Side-chain changes in a minibinder against a DUF403 protein

The target is a DUF403 domain-containing protein from Nevskiales, or possibly one domain of it.

Target sequence: MLSRVASNIYWLGRYLQRAENTARLVNVNSLLLLDLPRGIPFGWQPLIQIVGADDLYRSIYGEDYSELNVVRFLLLDQRNPGSIHSSLHTAREIIRTVRDAMPREVWEKLNDLHYFVIGQGEGALTRSRRGAFLQRVIDNTMLVYSVLTMNMSQDVGFQFLRIGTNLEQADMTTRILDVRSVSLIDPTGRPEQLAPLYNIQWMSVLRSLTAYQMYRRHVRARVNRTGVLRFLLQNREFPRSVMFCLSTIAMTRSHLPESRSVERTLWRVRALVQDANVDKLVETGLHELLDEIQLGLSDLHEAVTQSFFRVE

Starting binder sequence: YSGLLNMNLSEEEQEIVEIFIREGQFFIAEHEEDAKTADGEMRRILRADAREFRSTVRFLKRVLRAQEARQ

Computed backbone of the complex, before any changes:
Amino acid sequence: MLSRVASNIYWLGRYLQRAENTARLVNVNSLLLLDLPRGIPFGWQPLIQIVGADDLYRSIYGEDYSELNVVRFLLLDQRNPGSIHSSLHTAREIIRTVRDAMPREVWEKLNDLHYFVIGQGEGALTRSRRGAFLQRVIDNTMLVYSVLTMNMSQDVGFQFLRIGTNLEQADMTTRILDVRSVSLIDPTGRPEQLAPLYNIQWMSVLRSLTAYQMYRRHVRARVNRTGVLRFLLQNREFPRSVMFCLSTIAMTRSHLPESRSVERTLWRVRALVQDANVDKLVETGLHELLDEIQLGLSDLHEAVTQSFFRVE
Amino acid sequence: YSGLLNMNLSEEEQEIVEIFIREGQFFIAEHEEDAKTADGEMRRILRADAREFRSTVRFLKRVLRAQEARQ
């Protein structure tokens, strides 16, 4: 398989998952992002920080973090390569480029989703139509991925699809958790004023990742911050948990030519997650750990890129 | 939680409180529905979480009523 084809399939997995995850993030945004009265940017600005796009956002919209601008930036703005529109456009161009390695039906499904976003996206800037639009994006990105996974031969190309998808999912899960890590830093005064909200916020985290029912089956306890953190970081069976994503990458990598740098970076980030003391993290150090994991995921991406996409 | 009850909330902040109330009501209904088919231990857990969501929703409604009284 050409290194260019492998890279394209890896990024197909990443962009499809990014589009799904961005839709999920916008869908639950106000419940994840409330931090009154801490003086932290209120409302929609923290979503830009979550996706790591603050410099780009400011270059386009300045300091205007209105709901309209943020939602446009995340859903439709073609100047944002991480917008739902741009992610799906890039995925669509990838499918066109590597069509010989892909089930033909994936083009039809992705093309339908692309035109849905173009046709209905401006309507989603209003709250009344946003929920249905985002749910359609979520459902149809999952459909595209299902067409790929059910109808693509599980050869080398498929391994890169799976690696890209799981790397993107792990990254987003850490970012969603990081938003709530700030509210856990000050347990003495200001968190007391927000205590009535925390059970709704943690439930909303579970719902944003379609994790609620599996949380109940695995944890079998009330919804609380320690249980949610342990489940989404360290559970080995739930597909959107960080440890599951890393374990899936580890298993998938075993079907590829050996790379010491990929093995080393993967082992390092897995150890960070596995060895985390969640009981202590709910009191201190959660943001710092999540930053380290995100850097570890970036290092893993670079190792995969240098090992498999940079031939010569 | 008298701090939030005593605050003057902007219109945007009140809107966010309304979103929390709506989501809390949805979570209450979902938990009560799930409890109908749950085993005894899980039923108790679901009902406990529903009670906490209900308490939170009641508090947030009081916060909004306090804002109306200040107008």
């Amino acid at each position: 398989m050409l290194s260019r084809v492998a890279s394209n399939i890896y990024w197909l997995g990443r962009y499809l998952q990014r589009a799904e995850n961005t839709a999920r993030l916008v869908n639950v945004n106000s419940l994840l992002l409330l931090d009154l009265p801490r003086g932290i940017p209120f409302g929609w600005q923290p979503l830009i920080q979550i996706v790591g796009a603050d410099d780009l956002y400011r270059s386009i919209y300045g300091e205007d973090y209105s709901e309209l601008n943020v939602v446009r930036f995340l859903l439709l703005d073609q100047r944002n390569p991480g917008s739902i529109h741009s992610s799906l456009h890039t995925a669509r161009e990838i499918i066109r480029t590597v069509r010989d390695a892909m089930p033909r039906e994936v083009w039809e499904k992705l093309n339908d989703l692309h035109y849905f976003v173009i046709g209905q996206g401006e309507g989603a800037l209003t709250r009344s139509r946003r929920g249905a639009f985002l749910q359609r994006v979520i459902d149809n990105t999952m459909l595209v991925y299902s067409v790929l996974t059910m109808n693509m031969s599980q050869d080398v190309g498929f391994q890169f699809l799976r690696i890209g998808t799981n790397l993107e999912q792990a990254d987003m899960t850490t970012r969603i958790l990081d938003v709530r890590s700030v509210s856990l830093i000050d347990p003495t005064g200001r968190p007391e004023q927000l205590a009535p909200l925390y059970n709704i916020q943690w439930m909303s985290v579970l719902r944003s990742l379609t994790a609620y029912q599996m949380y109940r089956r695995h944890v079998r306890a009330r919804v609380n911050r320690t249980g949610v953190l342990r489940f989404l970081l360290q559970n080995r069976e739930f597909p959107r948990s960080v440890m599951f994503c890393l374990s899936t990458i580890a298993m998938t990598r075993s079907h590829l030519p050996e790379s010491r740098s990929v093995e080393r970076t993967l082992w390092r980030v897995r150890a960070l997650v596995q060895d985390a003391n969640v009981d202590k993290l709910v009191e201190t150090g959660l943001h710092e750990l999540l930053d380290e994991i995100q850097l570890g995921l970036s290092d893993l991406h670079e190792a995969v890129t240098q090992s498999f996409f940079r031939v010569e | 939680y008298s701090g939030l009850l005593n605050m003057n909330l902007s219109e945007e902040e009140q809107e966010i409180v309304e979103i929390f109330i709506r989501e809390g009501q949805f979570f209450i209904a979902e938990h009560e529905e799930d409890a109908k088919t749950a085993d005894g231990e899980m039923r108790r857990i679901l009902r406990a979480d529903a009670r906490e969501f209900r308490s939170t929703v009641r508090f947030l409604k009081r916060v909004l009523r306090a804002q109306e009284a200040r107008q």

All structures here are computed, and each swap's effect is inferred from a model's assessment of the interface, not measured.

The first round makes the binder swaps E13Q/H31N/M42Q/L60I, and predicted affinity is higher. The binder's Asn31 keeps the hydrogen bonds that histidine made to the target's Tyr212 and Arg216, while giving up its packing against Tyr212 and Met203. The binder's Gln42 stays against target Arg220 and uses its amide to hydrogen bond to the backbone of Arg216, something methionine cannot offer. Binder Ile60 adds target Leu36 to an existing contact with Leu197, whereas binder Gln13 largely leaves the target. No swap can be credited alone, and all four enter the baseline.

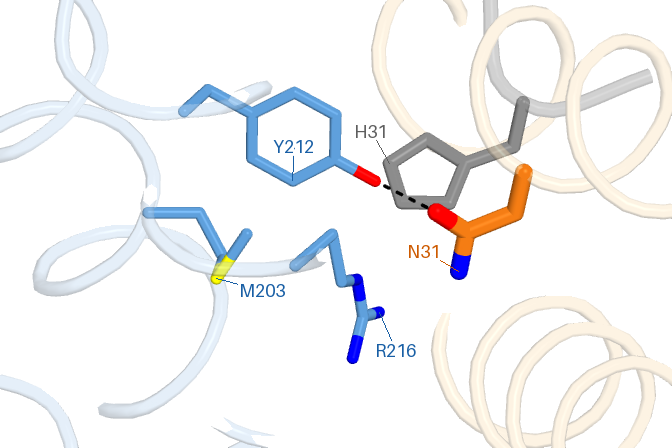
H31N beside target Met203, Tyr212 and Arg216, with the old side chain in gray, the new one in orange and the target's residues in blue. Each close-up shows one of several predicted models, with close polar atoms joined by dashes; the description keeps to bonds found in a majority of the models.

Round two, E18Q/E52M/T56H, brings a predicted gain. The binder's Thr56 lay against target Pro196, Leu197 and Ile200; histidine keeps Pro196 and hydrogen bonds to Asn199, using a ring that can both stack and make polar contacts. Binder Met52 gives up glutamate's salt bridge to target Arg222 and only grazes that area, and binder position 18 has no lasting contact either way. The new hydrogen bond may help, but it is not tested separately. All three swaps are carried forward.

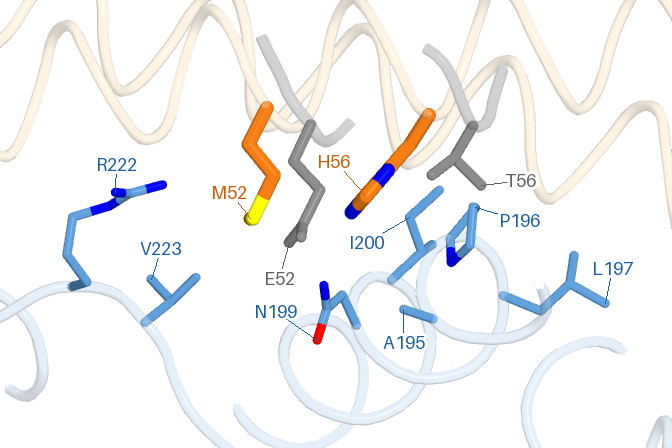
T56H and E52M near target Pro196, Asn199, Ile200, Arg222 and Val223.

With L4I/G24N/I45V/I60M in round three, the binder is far less likely to bind, by the model, which cannot place it reliably. In the baseline, binder Leu4 and Ile60 cover a hydrophobic patch around target Leu197, binder Ile45 meets target Ala221 and Arg222, and binder Gly24 sits close to target Ile200. Reshaped side chains or crowding at the glycine could be responsible, but there are no trustworthy new contacts to check. The baseline stands.

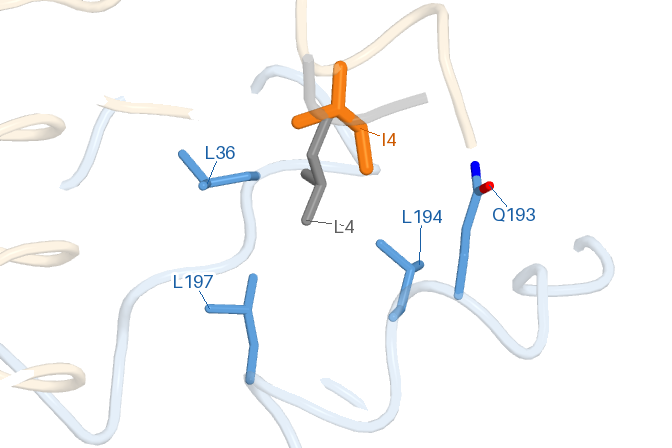
L4I, with the variant laid onto the earlier design's pose, near target Leu36, Gln193, Leu194 and Leu197.

Round four tries E15Q/Q42D/M52Q/F59V and leaves predicted affinity about level. The binder loses a salt bridge from position 15 to target Arg127 but gains one from Asp42 to target Arg216. Binder Gln52 lies along target Arg222 and hydrogen bonds to the backbone of Val223, while binder Val59 still reaches target Pro196. These effects may cancel, or each may be small. None of the swaps is kept.

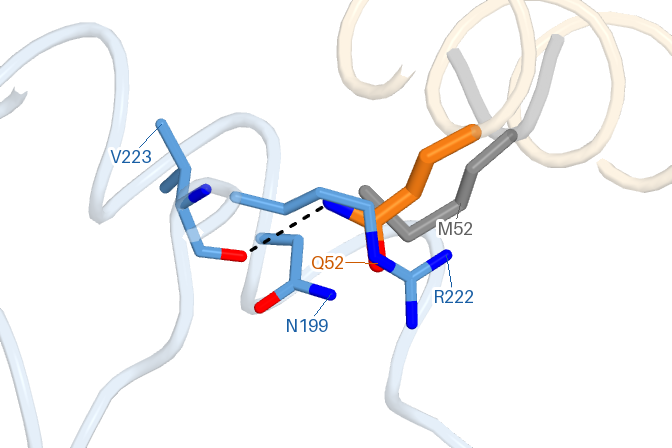
M52Q with target Asn199, Arg222 and Val223.

In round five, Q13F/F27I/E30W/F53A causes a large predicted loss. The binder's Phe27 and Phe53 both covered target Met203, with Phe53 also reaching Ile200 and Val223. Isoleucine at 27 retains some hydrophobic contact, but alanine at 53 has none that lasts. Binder Trp30 loses glutamate's hydrogen bond to target Gln213, and binder Phe13 moves to target Pro187 as the pose shifts. Removing two central aromatic rings is a plausible cause, though the other swaps may share the blame. The baseline is unchanged.

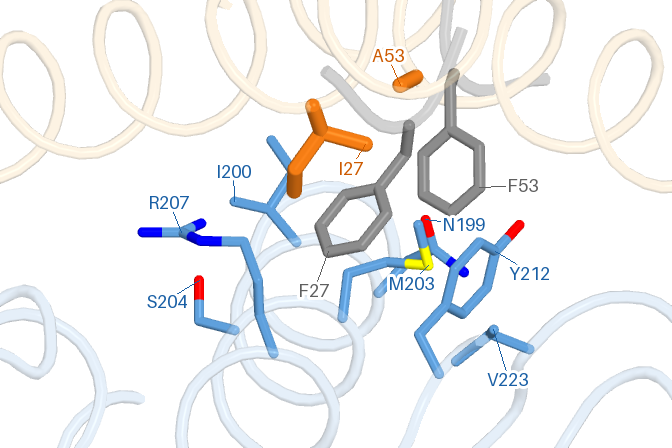
F27I and F53A facing target Ile200, Met203, Tyr212 and Val223.

Round six makes the single swap D49N, and predicted affinity is much lower. The binder's Asp49 formed salt bridges with target Arg216 and Arg222. Asparagine has nearly the same shape, and it keeps both the packing against target Arg222 and Val223 and the hydrogen bond to the Val223 backbone, but it has no charge. In this pose, then, the negative charge between the arginines appears to matter. Aspartate stays.

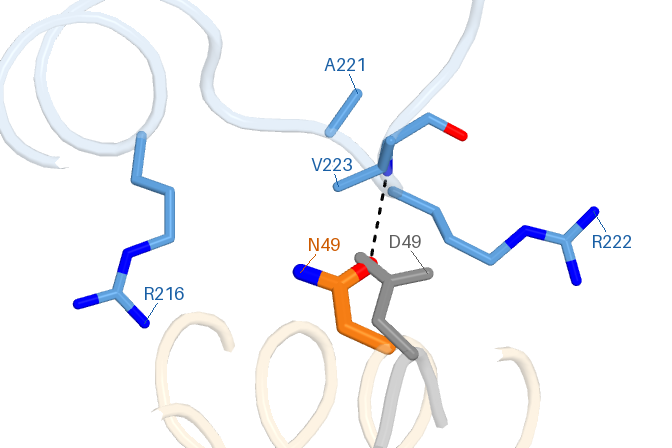
D49N among target Arg216, Ala221, Arg222 and Val223.

E15K/D34N/D49E/F59N, in round seven, also gives a large predicted loss, with no dependable placement of the binder. The swaps reverse the binder charge that paired with target Arg127, lengthen the acid between target Arg216 and Arg222, and replace the ring on target Pro196 with a small polar group. Binder Asp34 had only brushed target Gln213. The contacts cannot say which change does the damage, and the set is dropped.

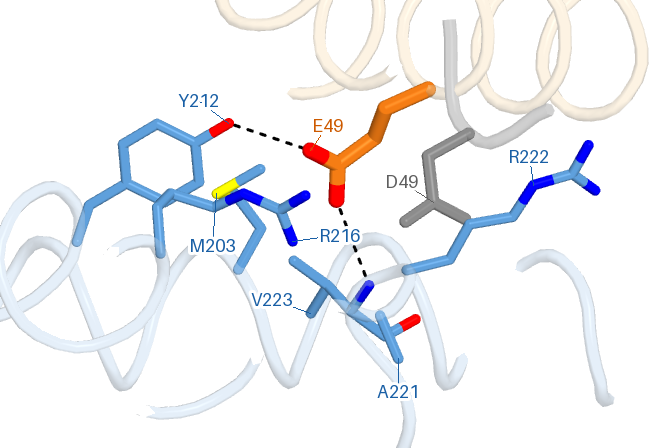
D49E with target Tyr212, Arg216, Arg222 and Val223.

Round eight tests E23M alone, and the binder is more likely to bind, by the model. Its Glu23 had a salt bridge to target Arg207, a hydrogen bond to Ser204 and contact with Leu31. Methionine instead settles against target Leu32 and Ile200, and the whole pose shifts. Binder Gln13 now hydrogen bonds to the backbone of target Leu184, and binder Tyr1 reaches target Pro196. A flexible hydrophobic chain probably suits this nonpolar surface better than a charge, although the gain may come from the wider rearrangement. Met23 joins the baseline.

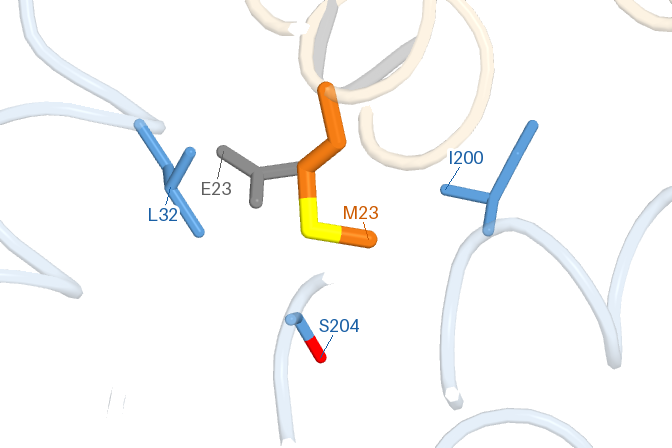
E23M near target Leu32, Ile200 and Ser204, with the old binder laid onto the new pose.

Y1F, in round nine, makes no real difference to predicted affinity. The binder's Tyr1 rested on target Ala195 and Pro196, while phenylalanine, lacking the hydroxyl, only skims Gln193. This contact at the tip of the chain seems to contribute little. Tyrosine is retained.

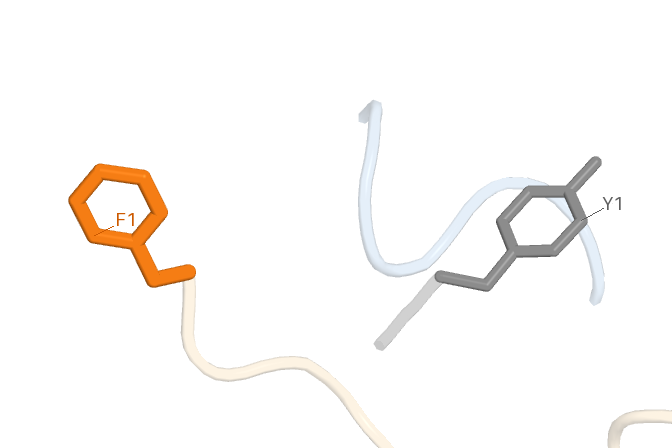
Y1F, with the old binder laid onto the new pose and no target residue close enough to be drawn.

Round ten tries D49T, and predicted affinity holds steady. Since the pose shifted, binder Asp49 no longer forms salt bridges; it hydrogen bonds to target Tyr212 and the Val223 backbone and lies against Arg222. Threonine keeps only faint contact with these residues. The contrast with round six suggests that the charge matters when the pose pairs it with the arginines, and much less otherwise. The baseline keeps aspartate.

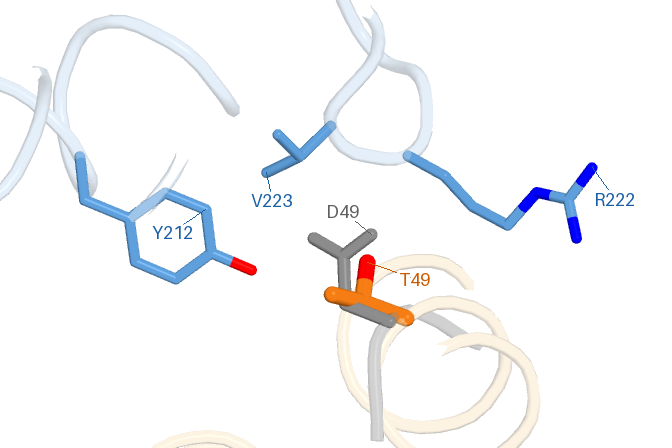
D49T beside target Tyr212, Arg222 and Val223.

For L4V/M7F/E15V in round eleven, predicted affinity is lower. The shorter binder Val4 loses leucine's hold on target Leu194 and Leu197. Binder Phe7 leaves target Asp186 for Gln193 and Leu194, and binder Val15 gains contact with target Ile40 and Phe42. The added hydrophobic contacts may not make up for the loss at position 4 and of binder Gln13's hydrogen bond to the target Ile185 backbone. These swaps are discarded.

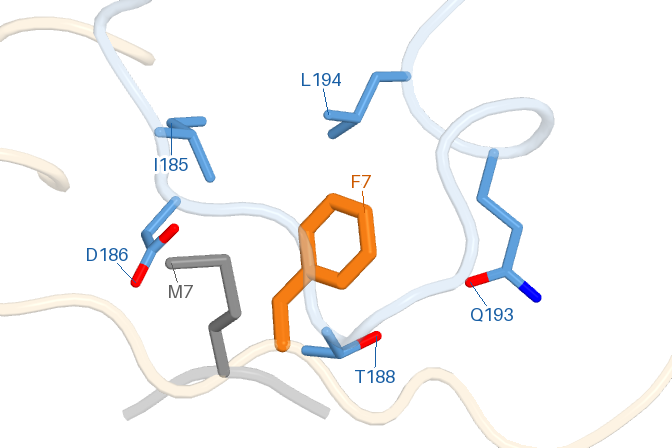
M7F near target Ile185, Asp186, Gln193 and Leu194.

Round twelve, M52D, produces a predicted loss. In the current pose the binder's Met52 spans target Asn199, Arg222 and Val223. Aspartate forms a salt bridge with Arg222 but no longer reaches the other two. Length seems more useful here than charge, perhaps because an exposed ion pair competes with water. That also fits the tolerance of glutamine in round four. Methionine stays.

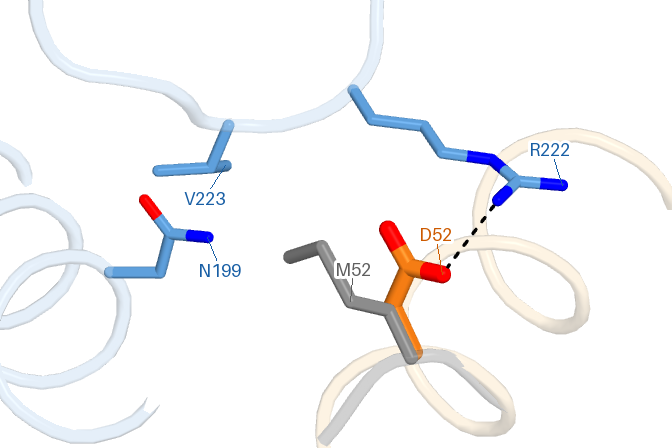
M52D with target Asn199, Arg222 and Val223.

The model rates L4Y/D49E/M52S, in round thirteen, as less likely to bind. Binder Glu49 preserves aspartate's hydrogen bonds and adds contact with target Met203. However, binder Tyr4 trades target Leu197 for Gln193, and binder Ser52 hardly reaches target Arg222. The lost coverage at 4 and 52 echoes the previous two rounds and is the likelier explanation, though it is not isolated. The baseline is kept.

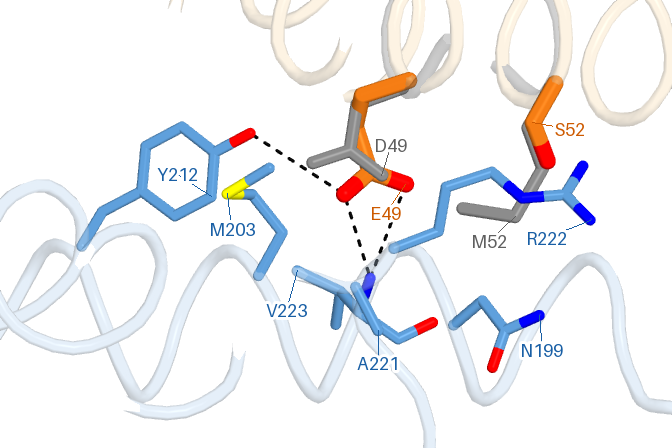
D49E and M52S near target Asn199, Met203, Tyr212, Arg222 and Val223.

Round fourteen makes Q13N/E30D/D49S, and predicted affinity falls. Each swap shortens a side chain. Binder Asn13 loses glutamine's hydrogen bonds to the backbone of target Leu184 and Ile185, binder Asp30 maintains the salt bridge to target Arg207, and binder Ser49 only brushes target Tyr212 and Arg222. Since threonine was tolerated at 49, the lost reach at 13 is a reasonable suspect. Nothing is carried forward.

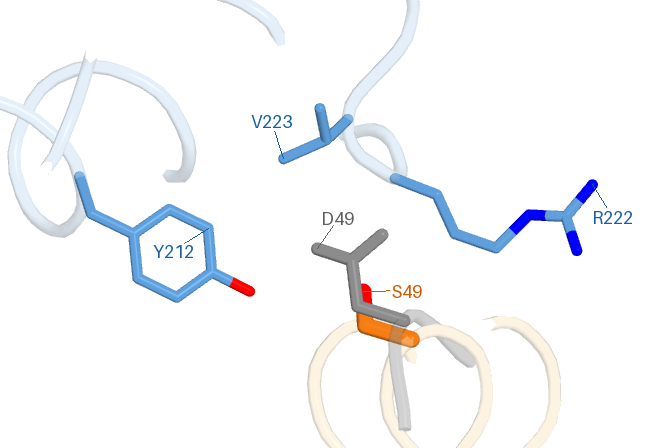
D49S beside target Tyr212, Arg222 and Val223.

In round fifteen, E15Q/R22N/D49N leaves the predicted likelihood of binding about the same. Binder Gln15 gains contact with target Ile40 and Phe42, while binder Asn22 loses arginine's salt bridge to target Asp35 but stays against Leu36. Binder Asn49 keeps the hydrogen bonds to target Tyr212 and the Val223 backbone. The swap that was so costly in round six now has no salt bridges to lose, which may explain its tolerance here, although the accompanying swaps could mask a cost. The baseline stands.

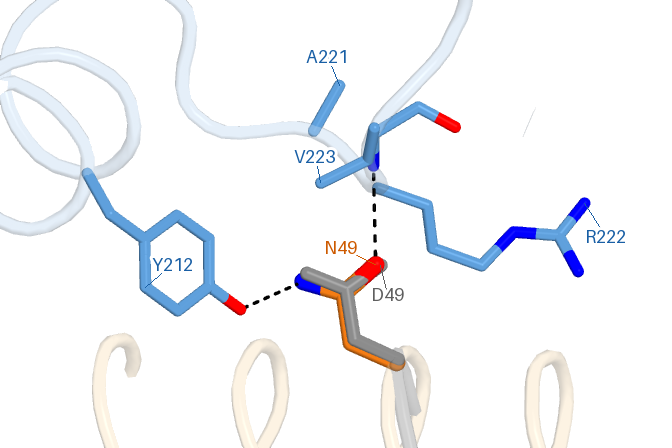
D49N among target Tyr212, Ala221, Arg222 and Val223.

The best design overall is the baseline from round eight, carrying E13Q/E18Q/E23M/H31N/M42Q/E52M/T56H/L60I. Its predicted affinity is far higher than that of the starting binder, and the model is confident in its interface.

Final binder sequence: YSGLLNMNLSEEQQEIVQIFIRMGQFFIAENEEDAKTADGEQRRILRADARMFRSHVRFIKRVLRAQEARQ

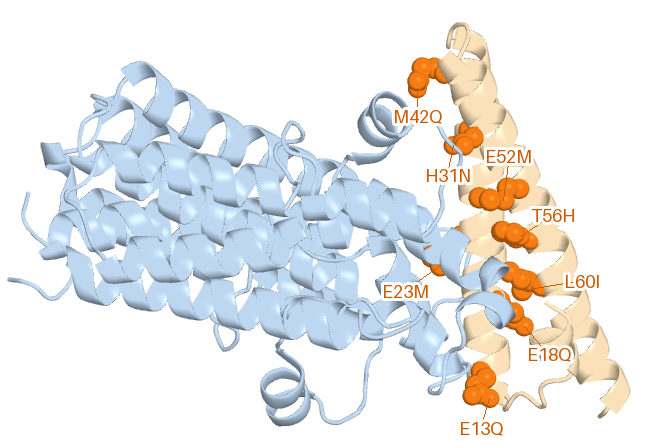
The whole final complex, with the target in pale blue, the binder in pale orange and the side chains that differ from the start as orange spheres.

Against this target, the predictions favor a broad hydrophobic center. The binder's Phe20, Met23, Phe27 and Phe53 gather around target Ile200, extending to Leu32, Ile185 and Met203, and Met23 is the one gain traced to a single swap. Binder Leu4 and Ile60 cover the patch at target Leu197, while binder Ile16 and Ile19 meet target Phe42. Several of these positions were never varied or changed only in groups, so their individual importance is less certain.

Around that center, the predictions favor side chains with the right reach: binder Gln13 for the backbone of target Leu184 and Ile185, binder Asn31 for target Tyr212, binder Gln42 for target Arg216, binder His56 for target Asn199, and an acid at binder position 30 for target Arg207. Binder position 52 does best with a long, uncharged chain. Aspartate is the safest choice at binder position 49, though its charge seems dispensable in the final pose. The predictions argue against shortening positions 13 and 52, replacing Leu4, stripping out the central aromatic rings or returning to glutamate at 23, and they show that an added salt bridge need not improve a design.